Side-chain changes in a minibinder against YabP

The target is the sporulation protein YabP from Natroniella.

Target sequence: MTENNGAKQNLELYDRKLLNLTGVVEVINFDETKIVLETNLGSLVILGEELHINQLDLDSSKLSVDGYIRELKYDQELHKGGIIKRLFK

Starting binder: NNKEPLSKEREREFRNHLLEEARELKRNGLIDEKEYKAILEAIVYAYPNAGETVESILKYMRKYLSDRGQDEVFKKFIDILLQ

Here is the predicted structure of the unmutated complex.
């Protein structure tokens, strides 16, 4: 019996040449070396070479990228709400 | 000229222009979130499938949107873009 554990984003990387990602909210910018996304887990920057978005379906929050993928970087900045809540607790 | 082949740099500049215009339309309330997402998907669709001309890029964007019953979204976007 398979339970839905509330996962909001899946990332599948095959051979560092194909990336399938869910939880995509918006594509901010893209070219052959850099793709900048907003996701449900924050901003995500994909760095590489010969990057192409094969498919984008924002209604289902899915994106597929091929090319040479070097880095997947989530934004590490603290949100204002998180810092303020911690200071006031 | 819409029929003249674009260099790689000009293609990137045009892509950035399309993305910026779509965001501006959403920010100003001229398109809603659903229309904005459709335009983003059309831009992404056009670049791996179109040739190196503005005409080809716009043709593939229109194909994407028309196939999904959203030709009026394309017309609205392009009317502003080509002013």

All structures and outcomes described here are computed predictions, and none comes from an experiment.

1. With the starting binder as the template, what comes of changing arginine 15 to lysine and leucine 40 to phenylalanine? Arg15, in helix 1, lies against target Phe30 and Asp31 and hydrogen-bonds to the Phe30 backbone; Leu40, in helix 2, touches target Leu58. Prediction: Binding is expected to be much weaker. No reliable placement emerges, so contacts cannot explain the loss.

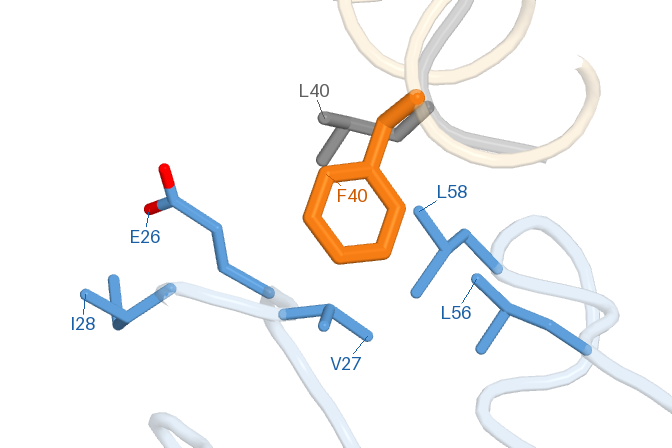
Leucine 40 to phenylalanine, overlaid on the template pose near target Glu26, Val27 and Leu58, with the old side chain gray, the new one orange and target residues blue. In every panel, a dashed line is a polar contact in that particular model; the text counts only contacts that most of the models share.

2. What about tyrosine 36 to aspartate and glutamate 41 to arginine, both in helix 2? Tyr36 hydrogen-bonds to target Glu26. Glu41 rests on target Leu56 and Leu58, bonds to the Leu58 backbone and sits near the like-charged Asp57. Prediction: The pair is predicted to be very damaging. The binder's position becomes uncertain; aspartate may repel target Glu26.

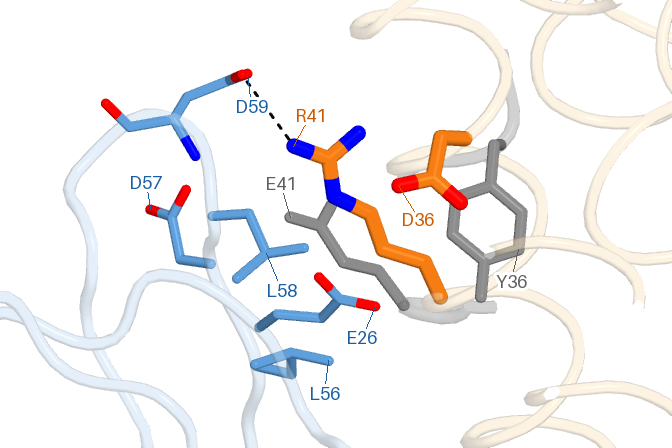
Glutamate 41 to arginine and tyrosine 36 to aspartate, with target Glu26, Asp57 and Leu58.

3. How does the binder respond to leucine 19 to methionine, tyrosine 36 to alanine and glutamate 41 to lysine? Leu19, in helix 1, touches target Asn29 and Phe30, while Tyr36 and Glu41 bond to target Glu26 and Leu58. Prediction: Predicted binding is far weaker. No convincing complex forms, perhaps because those hydrogen bonds are forfeited.

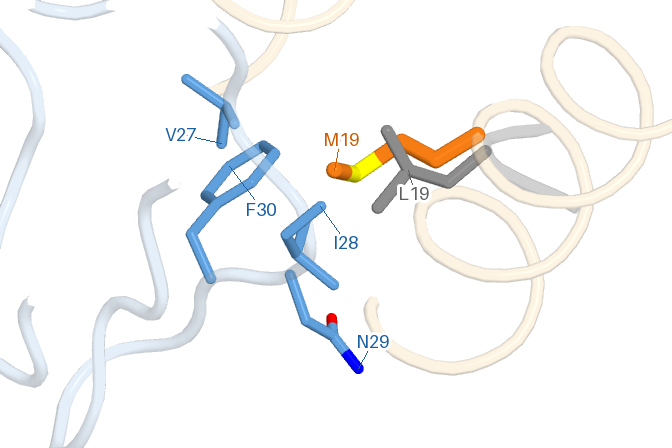
Leucine 19 to methionine, overlaid on the template pose beside target Val27 through Phe30.

4. What follows from arginine 15 to tyrosine, lysine 37 to leucine and glutamate 41 to arginine? Arg15 holds target Phe30; Lys37, in helix 2, joins Glu41 against target Leu58. Prediction: The variant is predicted to bind much more weakly. It lacks a dependable pose, so any attraction between Arg41 and target Asp57 apparently cannot compensate.

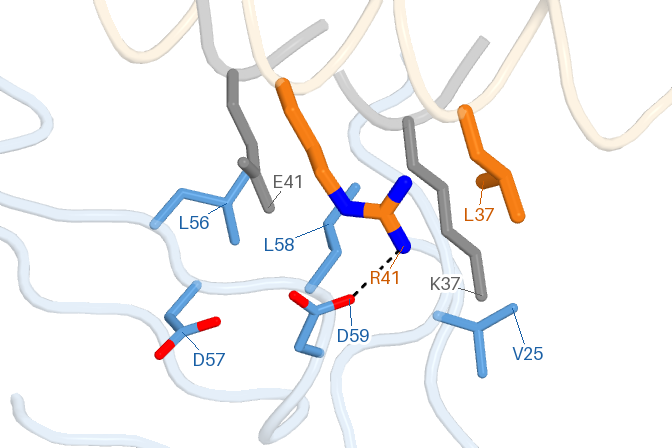
Glutamate 41 to arginine and lysine 37 to leucine, with target Leu56 through Asp59.

5. What is the effect of glutamate 41 to alanine and isoleucine 43 to leucine? Glu41 meets target Leu56 and Leu58; Ile43, also in helix 2, meets target Phe30. Prediction: Modelled binding is weaker. Leu43 keeps its contact, but Ala41 only grazes target Leu56. Losing the backbone bond may outweigh new salt bridges to target Glu32 and Asp59.

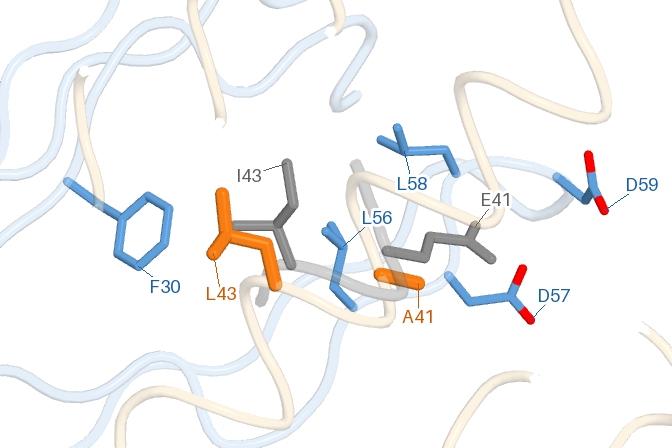
Glutamate 41 to alanine and isoleucine 43 to leucine, with target Phe30, Leu56 and Leu58.

6. How do asparagine 16 to histidine and glutamate 41 to aspartate fare? Asn16, in helix 1, brushes target Asn29, and Glu41 bonds to target Leu58. Prediction: Together they are predicted to be severely damaging. No trustworthy pose remains. Aspartate may be too short to reach the target backbone, though histidine could also be responsible.

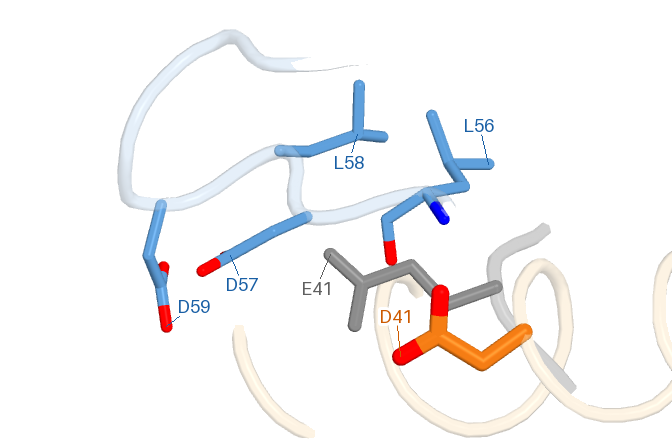
Glutamate 41 to aspartate, beside target Leu56 through Asp59.

7. What happens with arginine 15 to leucine and lysine 37 to serine? Arg15 contacts target Phe30 and Asp31, and Lys37 target Leu58. Prediction: This variant is predicted to bind more weakly. Ser37 still reaches target Leu58, but Leu15 hardly meets target Phe30. The missing arginine contacts probably matter, even though binder Asn16 now bonds to target Asn29 and Phe30.

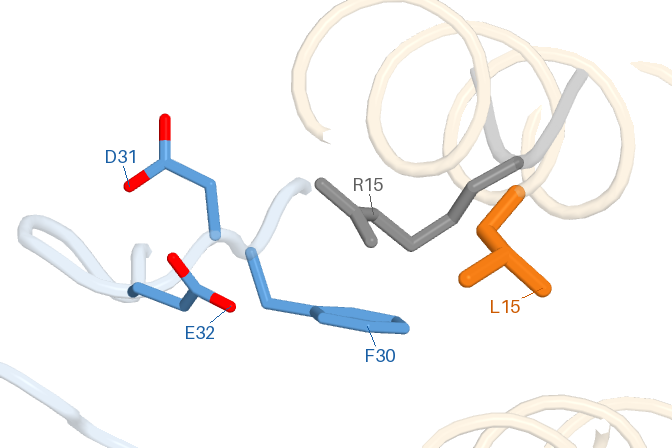
Arginine 15 to leucine, beside target Phe30, Asp31 and Glu32.

8. What of arginine 15 to tryptophan, arginine 23 to leucine in helix 1, and glutamate 41 to threonine? The original residues bond to the target backbone at Phe30, Ile28 and Leu58, respectively. Prediction: Computed binding is weaker. The binder shifts: Trp15 finds no lasting contact, Leu23 leans on target Glu26 and Thr41 skims target Leu56. The lost backbone bonds likely helped position the helices.

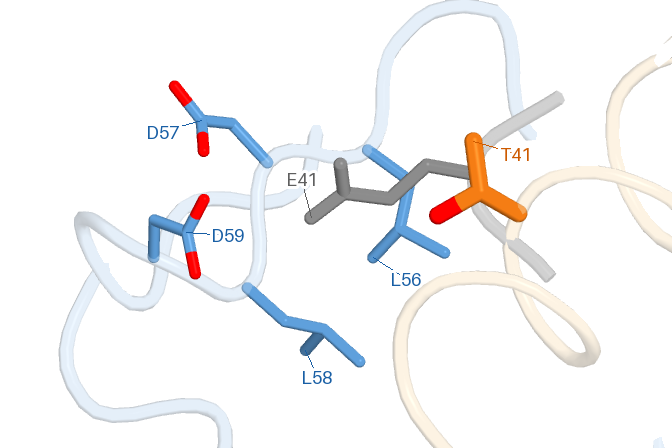
Glutamate 41 to threonine, beside target Leu56 through Asp59.

9. What results from arginine 15 to alanine, leucine 40 to histidine and tyrosine 47 to isoleucine? Arg15 and helix 2's Tyr47 touch target Phe30; Leu40 touches target Leu58. Prediction: The combination is predicted to be damaging. Ala15 and Ile47 still meet target Phe30, and His40 adds a bond to the target's Val27 backbone. That may not repay the loss of Arg15's hydrogen bond and binder Arg12's salt bridge to target Asp31.

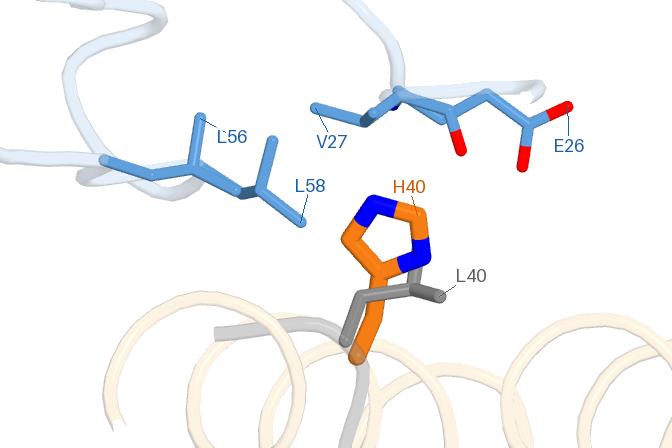
Leucine 40 to histidine, with target Glu26, Val27, Leu56 and Leu58.

10. Where do leucine 19 to alanine and lysine 37 to leucine lead? Leu19 sits against target Asn29 and Phe30, and Lys37 against target Leu58. Prediction: Predicted binding is much weaker. The binder has no clear placement; alanine may leave a gap over the target strand, but neither change is tested alone.

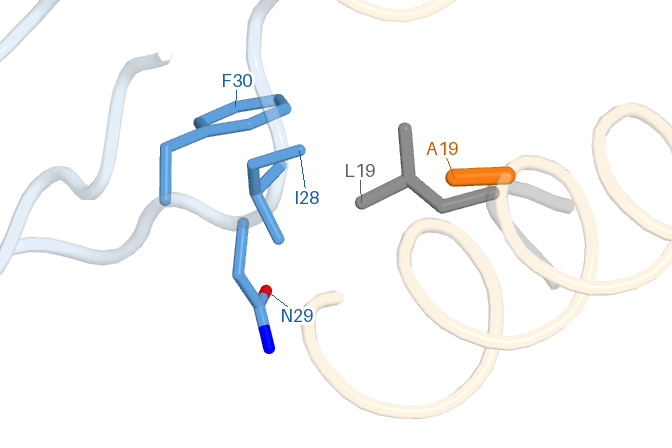
Leucine 19 to alanine, overlaid on the template pose near target Ile28, Asn29 and Phe30.

11. How about arginine 15 to isoleucine, lysine 37 to phenylalanine and tyrosine 47 to leucine? Arg15 and Tyr47 contact target Phe30, and Lys37 target Leu58. Prediction: The set is predicted to be highly damaging. Without a credible pose the cause is unclear, although isoleucine cannot supply arginine's side-chain hydrogen bond.

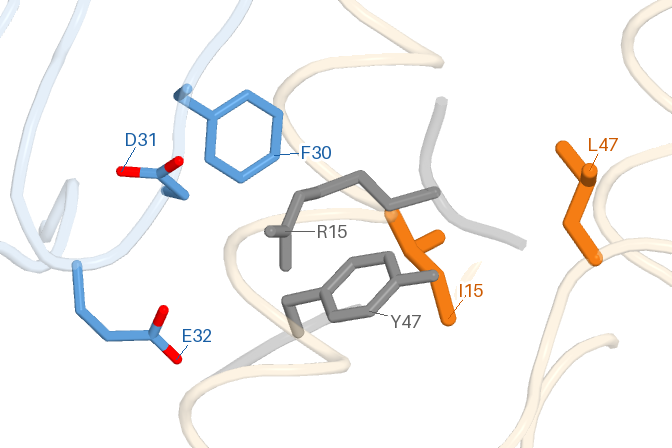
Arginine 15 to isoleucine and tyrosine 47 to leucine, overlaid on the template pose near target Phe30 through Glu32.

12. What do leucine 19 to phenylalanine and tyrosine 47 to phenylalanine do? Both original residues touch target Phe30, and Leu19 also meets target Asn29. Prediction: The variant is predicted to bind much more tightly and becomes the template. Phe19 spans target Val27 through Phe30, while Phe47 only brushes target Phe30. Binder Arg15 gains a bond to target Asn29, and binder Arg12 trades target Asp31 for Lys89. The broad ring covering the strand is a plausible reason, though its effect is not isolated.

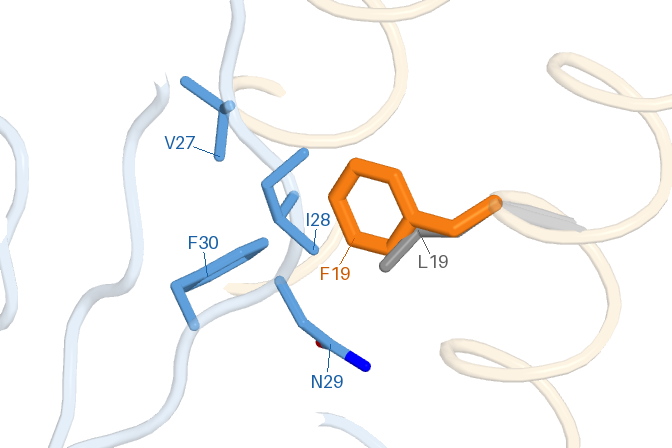
Leucine 19 to phenylalanine, with the earlier binder overlaid on the new pose near target Val27 through Phe30.

13. What follows from arginine 12 to glutamine, glutamate 41 to lysine and valine 44 to tryptophan? Arg12, in helix 1, bonds to target Lys89, and Glu41 to target Leu58. Val44, in helix 2, nestles among target Val27, Phe30, Ile53 and Leu56. Prediction: Modelled binding is far weaker. No reliable arrangement appears; tryptophan may be too bulky for that hydrophobic patch.

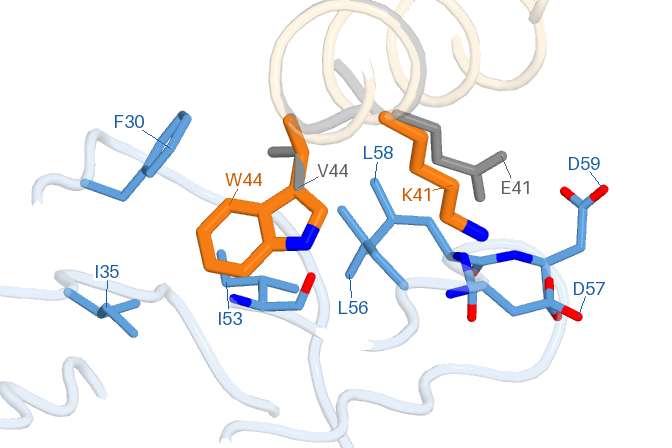
Valine 44 to tryptophan and glutamate 41 to lysine, overlaid on the template pose near target Phe30, Ile53, Leu56 and Leu58.

14. How do lysine 8 to glutamine and phenylalanine 19 to methionine fare? Lys8, in helix 1, forms a salt bridge with target Glu32, and Phe19 covers target Val27 through Phe30. Prediction: The variant is predicted to bind far more weakly. Gln8 has no stable partner, and Met19 reaches only target Val27 and Phe30. Reduced strand coverage and the lost charge pair may both contribute.

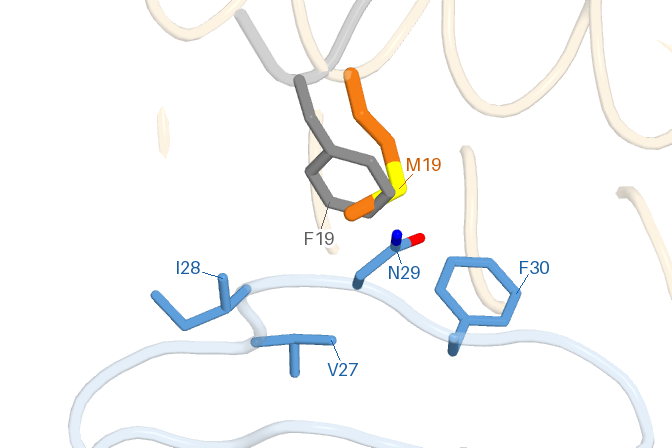
Phenylalanine 19 to methionine, beside target Val27 through Phe30.

15. What about lysine 34 to glutamine and proline 48 to aspartate? Neither of these helix 2 positions consistently touches the target. Prediction: Binding is computed to be much weaker. Gln34 grazes target Asp59, Asp48 skims target His52 through Asn54, and binder Val44 loses target Val27. These small differences explain little, though a charge beside hydrophobic target Ile53 may be costly.

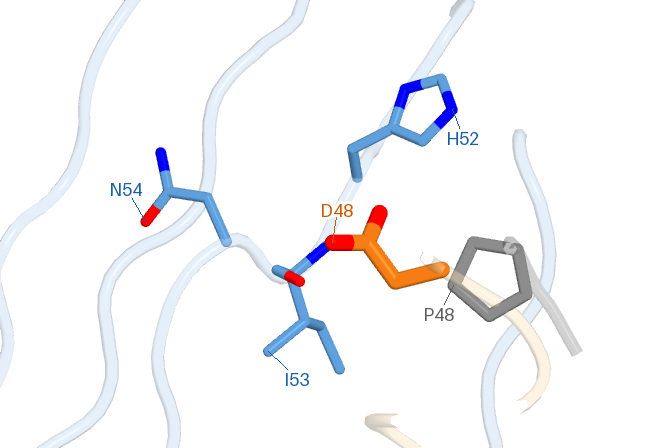
Proline 48 to aspartate, beside target His52, Ile53 and Asn54.

16. What comes of asparagine 16 to alanine, glutamate 33 to leucine and aspartate 67 to alanine? Asn16 bonds to target Asn29 and the target's Phe88 backbone. Glu33, in helix 2, and Asp67, in helix 3, make no lasting target contact. Prediction: The changes are predicted to be advantageous and are kept. Ala16 just brushes target Asn29, Leu33 and Ala67 remain without steady partners, and binder Arg12 releases target Lys89. Contacts do not explain the gain; alanine's preference for helices might.

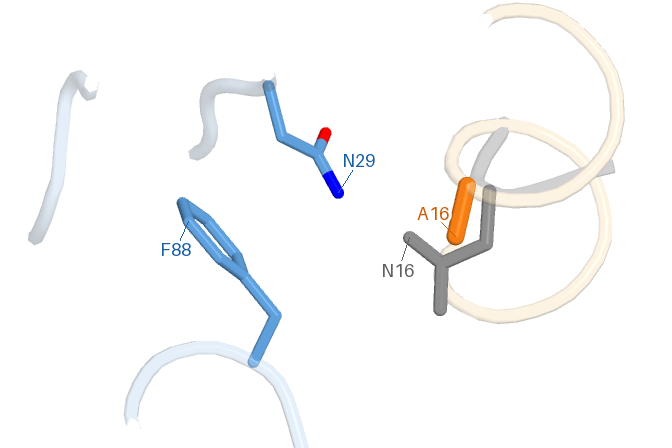
Asparagine 16 to alanine, with target Asn29 and Phe88.

The best design overall is variant 16, which adds Ala16, Leu33 and Ala67 to Phe19 and Phe47. Its predicted binding is much stronger than the starting binder's.

Final binder: NNKEPLSKEREREFRAHLFEEARELKRNGLIDLKEYKAILEAIVYAFPNAGETVESILKYMRKYLSARGQDEVFKKFIDILLQ

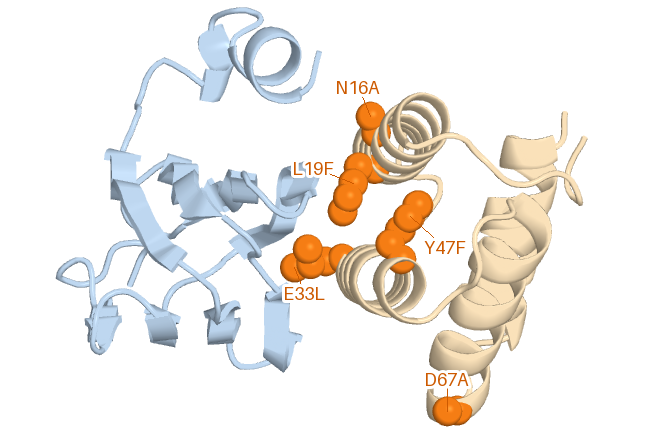
The final complex, with the target pale blue, the binder pale orange and side chains that differ from the start as orange spheres.

What does this target want from a binder? The predictions favor hydrophobic cover for its strands: an aromatic ring at binder position 19 across target Val27 through Phe30, a compact valine at 44 against target Val27, Phe30, Ile53 and Leu56, and leucine at 40 beside target Leu58.

They also favor long polar side chains that reach the target backbone, with binder Arg15 bonding to target Phe30, Arg23 to target Ile28, and Lys37 and Glu41 to target Leu58. Binder Tyr36 adds a hydrogen bond to target Glu26, and binder Arg68 a salt bridge to target Asp59.

The predictions argue against replacing Arg15 or Glu41, despite the latter's closeness to target Asp57. They also disfavor losing Tyr36, or placing alanine or methionine at binder position 19, tryptophan at 44 or aspartate at 48. Every variant combines changes, so each of these preferences remains an inference.